The starting design is a 120-residue nanobody directed at an AMP-binding enzyme C-terminal domain-containing protein from Physalacriaceae. None of these binders has been made or tested, so every structure and binding effect is a computed prediction.

Target: MNTFDPDRAKLSEEVETIIYTHPGQYVREVVVAGVSAGTSRNRHEKLLRAWIVLSKAGEKAGDPAVVDALRRWTERNLVKSKWLHGGIEVVGEFPESSNGKTLRRVLVDDYERRVGVFLKGKL

Starting nanobody: QVQLQESGGGLVQAGGSLRLSCAASGSTGKIIIMGWYRQAPGKQRELVAHSSIPNINVYADSVKGRFTISRDNAKNTVYLQMNSLKPEDTAVYYCNAQRRKGGRRLEEYWGQGTQVTVSS

Here is the predicted structure of the unmutated complex.
């Protein structure tokens, strides 16, 4: 489900839009995508996760404050099934193709690899 | 490209009202946020209100209850109804539009600004 899916793409765009609308204007760039839960109970479940690049206002507010503010904002303005149960991560920049398009799969694969490596105790 | 045309500013007595309008033209598809910022002399530009699809309106605390933002998507126009105006609302008001450009990044456009002056 981390391949292209029109319904998933619309869900991601909706959540990304809500993140942009926070009155603090903390976010310069955002990507929302589904990630694997990382548990053996139900590996087919996908959790929504956000990656953000901070604006100048977000940098001044600081990562923990921004992440908490955006979690509360999205939970206030979205139904529970659209909440960011996969978390929010601040990044410096997004991976891009040679054409400058954001590589959403790279973000997802990198996260899922890190979670897998961490669970194996190699981190 | 997007051009923003503001109107409705002026001089008004405290307690009065003004309605600002901002019409977007050009490549207006995928505009997801339209709104208003203001900047008083010697101060940083600050958000006043914005309206985003599907239907989220956000206001600065200082204007809640007095200002109302509305949006006419068919005309690509945003309005700011400003009631119970105070001298501290005096500022240049800038229209802002934010459009999706190739994915997750928003492209930001600004109007020229319109002066609002509230006399005591």
């Amino acid at each position: 489900m981390n391949t292209f899916d029109p319904d998933r793409a619309k869900l991601s765009e909706e959540v990304e839009t809500i993140i942009y609308t926070h009155p603090g204007q903390y976010v310069r760039e955002v990507v929302v995508a589904g990630v694997s839960a990382g548990t053996s109970r139900n590996r087919h479940e996908k959790l929504l996760r956000a990656w953000i690049v901070l604006s100048k206002a977000g940098e001044k507010a600081g990562d923990p404050a921004v992440v908490d503010a955006l979690r509360r904002w999205t939970e206030r303005n979205l139904v529970k099934s659209k909440w960011l149960h996969g978390g929010i991560e601040v990044v410096g920049e997004f991976p891009e193709s040679s054409n400058g398009k954001t590589l959403r799969r790279v973000l997802v694969d990198d996260y899922e690899r890190r979670v897998g490596v961490f669970l194996k105790g190699k981190l | 490209q997007v051009q923003l045309q503001e109107s409705g500013g002026g001089l008004v007595q405290a307690g009065g009202s003004l309605r600002l309008s901002c019409a977007a033209s050009g490549s207006t598809g995928k505009i997801i946020i339209m709104g208003w910022y203001r900047q008083a002399p010697g101060k940083q530009r600050e958000l006043v209100a914005h309206s985003s699809i599907p239907n989220i309106n956000v206001y600065a605390d200082s204007v809640k209850g007095r200002f109302t933002i509305s949006r006419d998507n068919a005309k690509n126009t945003v309005y700011l109804q400003m009631n119970s105006l105070k001298p501290e609302d005096t500022a240049v008001y800038y229209c802002n539009a934010q459009r999706r450009k190739g994915g997750r990044r928003l492209e930001e456009y600004w109007g020229q600004g319109t002066q609002v002056t509230v006399s005591s």

Numbering runs sequentially along each chain, with no antibody scheme. The nanobody sits against a target helix running through E13 to T21. In CDR1, I32 rests on target T17 and I33 on T21. In CDR2, H50 meets T21, I56 meets I18, and V58 lies against P23 and W73. In CDR3, R100 pairs with target E13 and E16, R104 and R105 pair with E29, and L106 rests on Y20.

Substitutions are always in the binder, and each variant is compared with the baseline, the best design up to that point.

## Q98K

Q98 in CDR3 only grazes target Q25. Which binds more tightly, the Q98K variant or the baseline?

Prediction: The variant, which becomes the baseline. Lysine also just brushes Q25, so the contacts do not explain the gain.

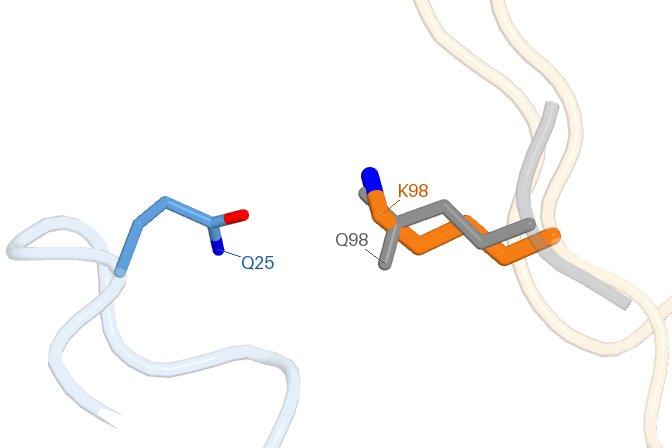
Q98K beside target Q25, with the old side chain in gray, the new one in orange and target residues in blue. These views use one predicted model apiece and draw its polar contacts as dashes; the text follows the consensus of the predictions, so the two can differ.

## R100H/R104L

In CDR3, R100 forms a salt bridge with target E16, close to the target's own R104. Binder R104 pairs with target E29 and E96, contacts V31, F94 and T102, and makes a backbone hydrogen bond to Y20. Does R100H/R104L retain less affinity than the baseline?

Prediction: Yes, far less, and no reliable pose emerges. Giving up both arginines' polar contacts at once may be too costly, but neither substitution can be blamed individually.

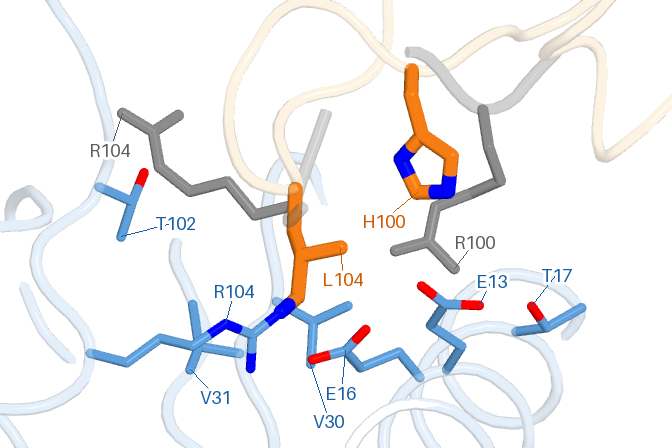
R100H/R104L with target E13, E16, V31, T102 and R104.

## R100Y

Binder R100 still sits between attraction to target E16 and repulsion from target R104. Would R100Y raise or lower binding?

Prediction: Raise it, and the tyrosine is kept. Y100 lies against target E13, E16 and Y20 and hydrogen-bonds to E16. The ring probably covers more of the helix while removing the repulsion. Elsewhere, binder K30 pairs with E13, S52 replaces H50 against T21, and I56 shifts from I18 to W73.

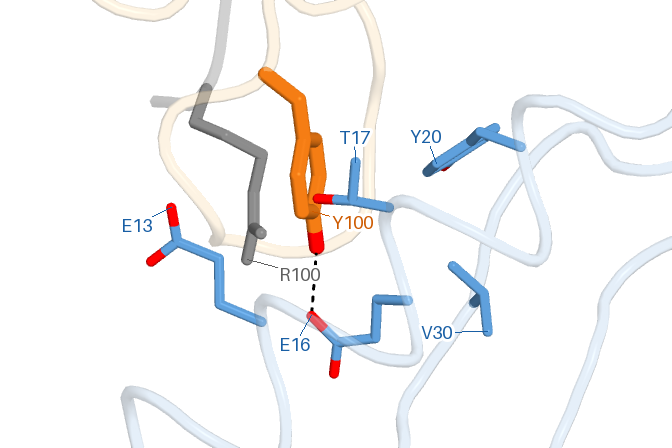
R100Y with target E13, E16, T17 and Y20.

## I32T

I32 in CDR1 rests on target T17. Is it fair to claim that I32T makes a better binder?

Prediction: No, it binds far worse, with no dependable pose. Threonine keeps isoleucine's branching near the backbone but is shorter and polar, so it probably covers this part of the helix poorly.

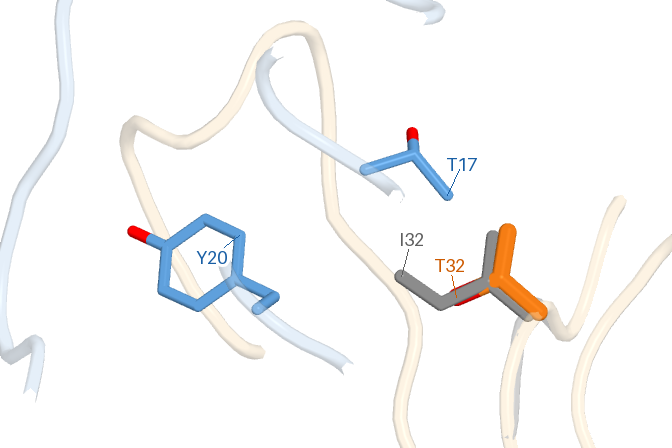
I32T laid onto the earlier design's pose, with target T17 and Y20.

## L106V

L106 in CDR3 lies against the ring of target Y20. How does L106V compare with the baseline?

Prediction: It falls far short, and its placement on the target is uncertain. Valine is also hydrophobic, but it is shorter and branches earlier, which may spoil the fit against the ring.

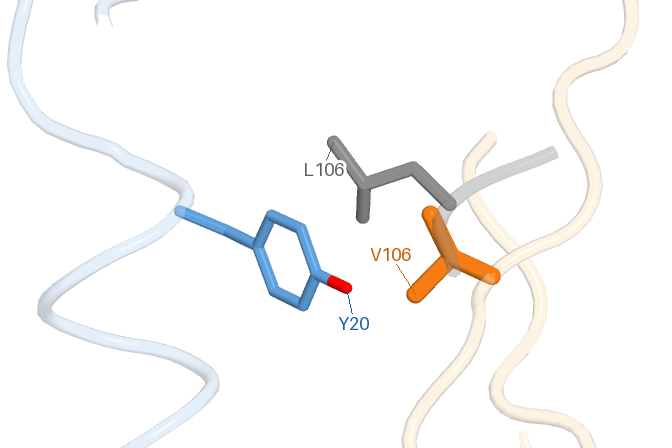
L106V beside target Y20.

## I53E

I53 in CDR2 touches target T17. Does I53E make the association less stable?

Prediction: Yes, much less stable, and no convincing pose is found. Glutamate replaces a nonpolar contact with a negative charge, probably unwelcome on a helix that already carries E13 and E16.

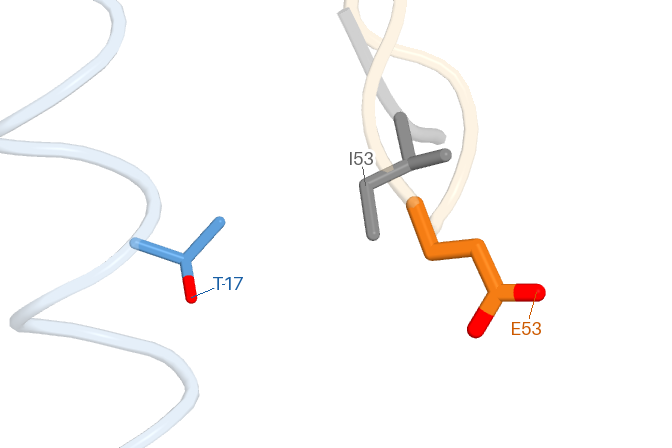
I53E beside target T17.

## I32V/I33V

In CDR1, I32 contacts target T17 and I33 contacts T21. Which binds more tightly, I32V/I33V or the baseline?

Prediction: The baseline, by a wide margin, and the variant has no reliable pose. Each side chain loses just one carbon, which suggests a close fit, though their separate effects are unknown.

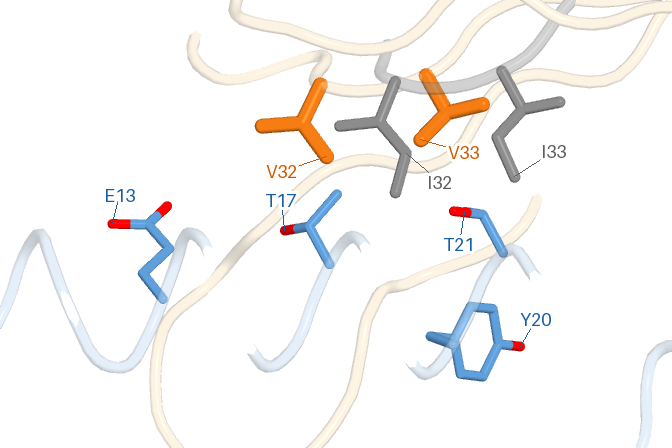
I32V/I33V with target T17, Y20 and T21.

## I56V

I56 in CDR2 leans on target W73. Does I56V retain less affinity than the baseline?

Prediction: No, it holds more and is carried forward. V56 keeps the W73 contact and also meets target P23. The smaller side chain probably settles more comfortably against these two nonpolar rings.

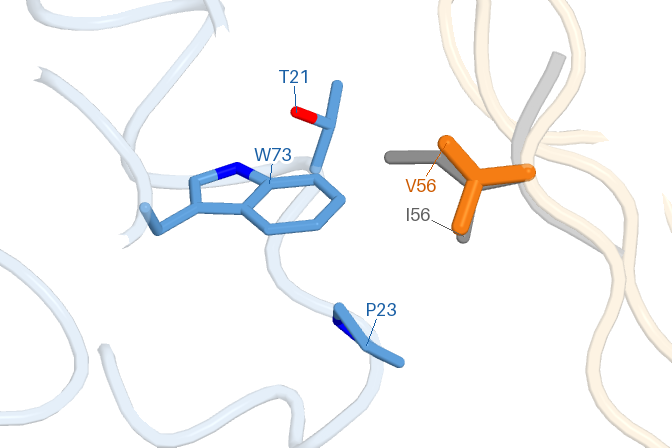
I56V with target T21, P23 and W73, the old binder laid onto the new pose.

## K30I/P54I

K30 in CDR1 forms a salt bridge with target E13, while P54 in CDR2 has no lasting target contact. Would K30I/P54I raise or lower binding?

Prediction: Raise it, so both substitutions join the baseline. I30 rests against E13, and I54 covers target I18 and T21. Binder I32 gains contact with Y20 and R105 with R28, while binder R104 lets go of E29 and V30. Broader nonpolar coverage of the helix plausibly outweighs the lost salt bridges, although the credit cannot be divided between the substitutions.

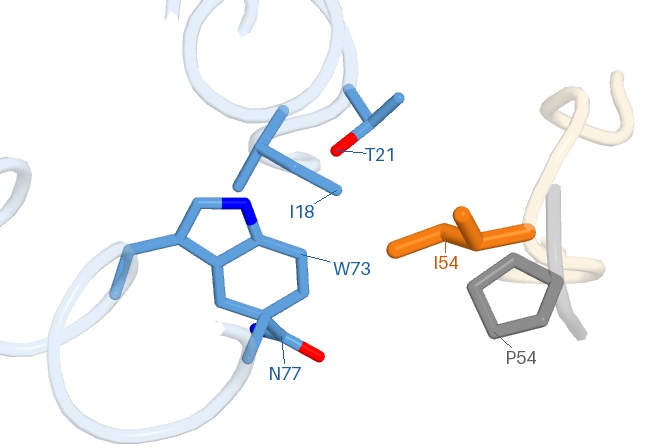
P54I with target I18, T21, W73 and N77.

## I30P/I32L

In CDR1, I30 touches target E13, and I32 spans T17 and Y20. Does the claim that I30P/I32L binds better hold up?

Prediction: No, it binds far worse. L32 still reaches T17 and Y20, but P30 loses hold of E13. New links from binder K98 to target Q25 and from R105 to E96 do not compensate. Proline may constrain the loop and leucine may fit differently, but this variant cannot separate the two.

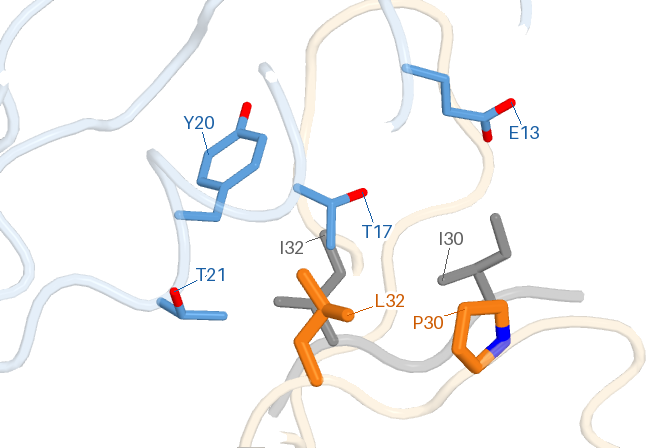
I30P/I32L with target E13, T17 and Y20.

## I54Y/L106I

I54 in CDR2 covers target I18 and T21, and L106 in CDR3 meets Y20. How does I54Y/L106I affect the binder?

Prediction: It does much worse than the baseline, with no trustworthy pose. Tyrosine may crowd the helix, and isoleucine branches early, as valine did at 106. Either could be responsible.

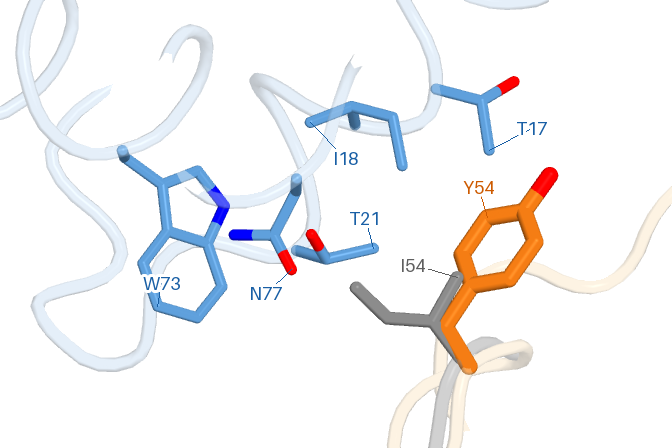
I54Y laid onto the earlier design's pose, with target I18, T21 and W73.

## V56S/Y100D

V56 in CDR2 sits against target P23 and W73. Y100 in CDR3 lies over E13 and E16, hydrogen-bonding to the latter. Does V56S/Y100D destabilize the association?

Prediction: Yes, severely, leaving no reliable pose. Serine offers little nonpolar surface to the rings, and aspartate would bring a negative charge near the glutamates. Both are plausible causes, and neither is isolated.

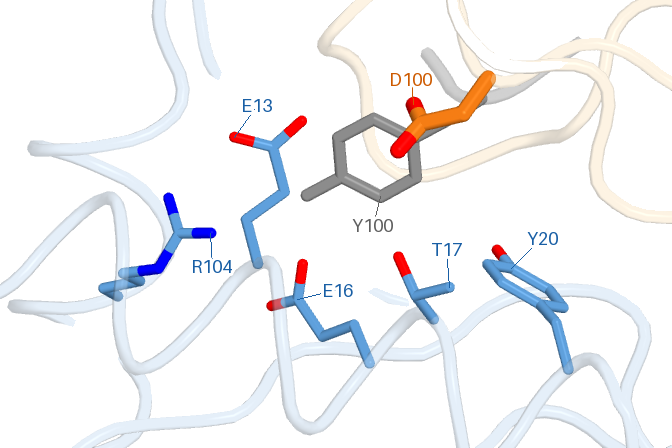
Y100D with target E13, E16, Y20 and R104.

## I32L

I32 in CDR1 spans target T17 and Y20. Which binds more tightly, the variant with I32L alone or the baseline?

Prediction: The baseline does. Leucine touches the same residues, so the loss probably reflects finer details of shape. The drop is smaller than with I30P/I32L, suggesting that proline added its own penalty there.

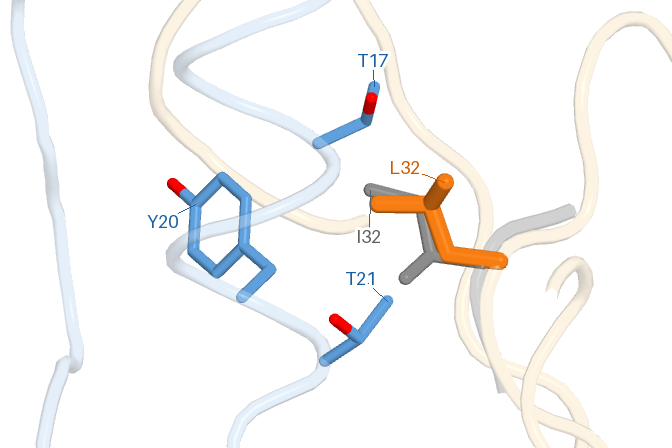
I32L with target T17, Y20 and T21.

## K101S

Binder K101 in CDR3 makes no sustained contact with the target. Does K101S retain less affinity?

Prediction: No, it retains about the same, and the baseline stays. Serine does not engage the target either, so length and charge seem to matter little here.

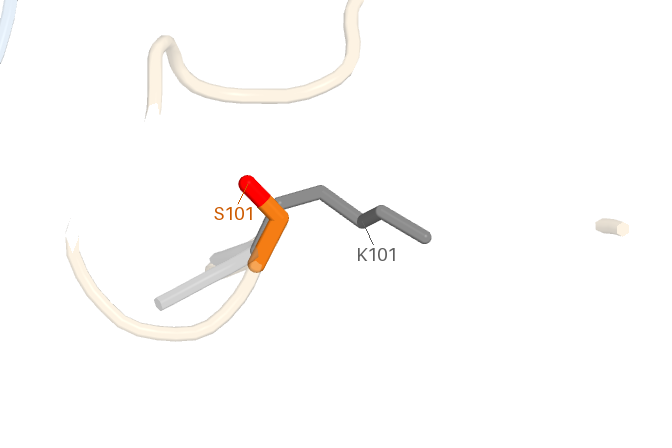
K101S, with no target residue close enough to be drawn.

## L106F

L106 in CDR3 rests on target Y20. Would L106F raise or lower binding?

Prediction: Lower it sharply, and no dependable pose remains. Aromatic rings can stack well, but this spot may lack room for phenylalanine. Together with the valine result, this suggests that shape matters as well as hydrophobicity.

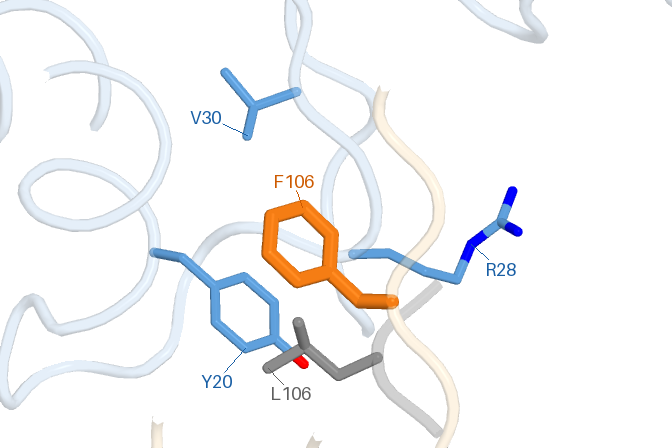
L106F with target Y20, R28 and V30.

## R104Q

Binder R104 in CDR3 now hydrogen-bonds through its backbone to target Y20 and through its side chain to the backbone of target G100. Can R104Q be called a better binder?

Prediction: No, it is about equal, and the baseline is unchanged. Q104 keeps the Y20 bond and loses the one to G100. In this pose the main chain probably contributes more than the arginine's charge.

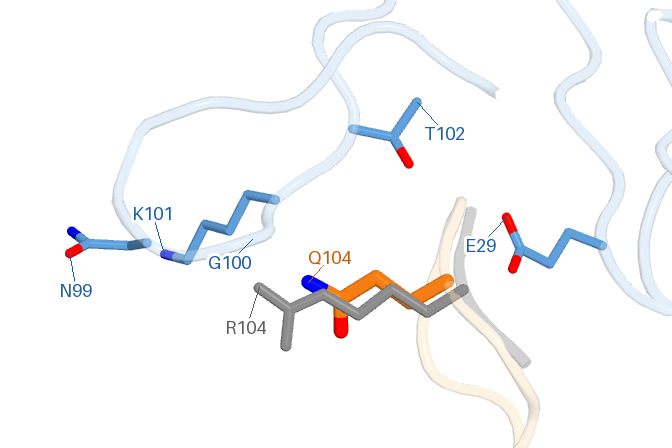
R104Q with target E29, G100, K101 and T102.

## L106V on the current baseline

L106 still contacts target Y20, but CDR1 and CDR2 have changed since valine was first tried. How does L106V compare now?

Prediction: It again falls far below the baseline. This time V106 is seen touching Y20, but neighboring R105 leaves target R28 and E29, while binder R104 moves to E29, F94 and L103. Leucine may therefore help position the surrounding loop.

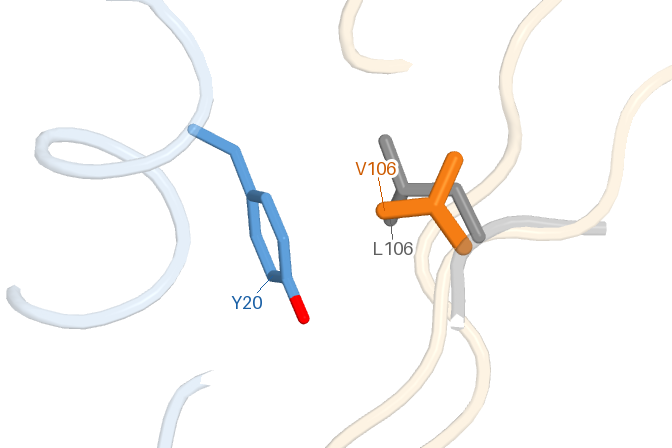
L106V next to target Y20.

## I33Q

I33 in CDR1 now only skims target Y20 and Q25. Does I33Q make the association less stable?

Prediction: Yes, much less stable, even though Q33 hydrogen-bonds to target Q25. The contacts do not explain the loss. Isoleucine may support the binder's own loops, or glutamine may be costly to shield from water.

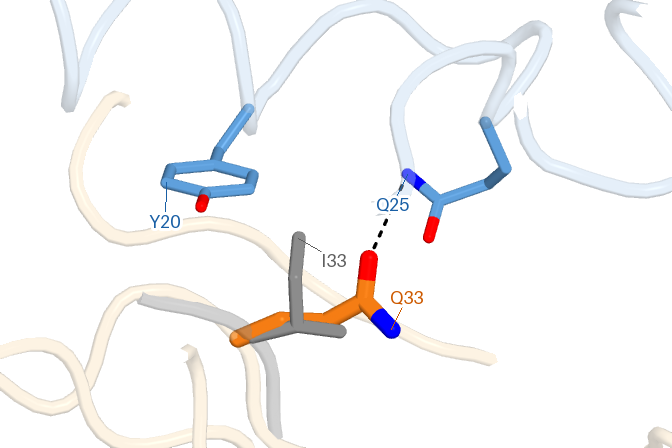
I33Q with target Y20 and Q25.

## The overall best design

The best design carries K30I/P54I/I56V/Q98K/R100Y. It has a confidently modelled interface and is predicted to bind far better than the start.

Final nanobody: QVQLQESGGGLVQAGGSLRLSCAASGSTGIIIIMGWYRQAPGKQRELVAHSSIINVNVYADSVKGRFTISRDNAKNTVYLQMNSLKPEDTAVYYCNAKRYKGGRRLEEYWGQGTQVTVSS

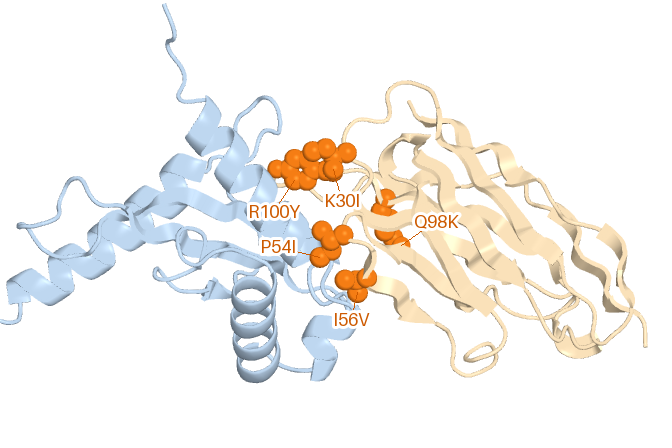
The whole final complex, with the target in pale blue, the binder in pale orange and side chains that differ from the start as orange spheres.

## What this target wants

The predictions favor close, largely nonpolar coverage of the target helix from E13 to T21. Binder I32 suits T17 and Y20, and L106 suits Y20, with even similar replacements faring worse. I30 against E13 and I54 against I18 and T21 are favored as a pair. Position 56 prefers a compact valine beside target P23 and W73, which V58 supports at P23. Position 100 prefers tyrosine, which can both cover the acidic end of the helix and hydrogen-bond to E16.

Binder positions 101 and 104 appear more forgiving, accepting serine and glutamine respectively, with 104 keeping its backbone bond to Y20. Lysine is favored at 98 for reasons the contacts leave open.

The predictions argue against polar replacements for binder I32 and I33, a negative charge at 53, proline at 30, and a smaller or bulkier residue at 106. On this surface, they generally reward a well-fitted side chain more than an extra salt bridge or hydrogen bond.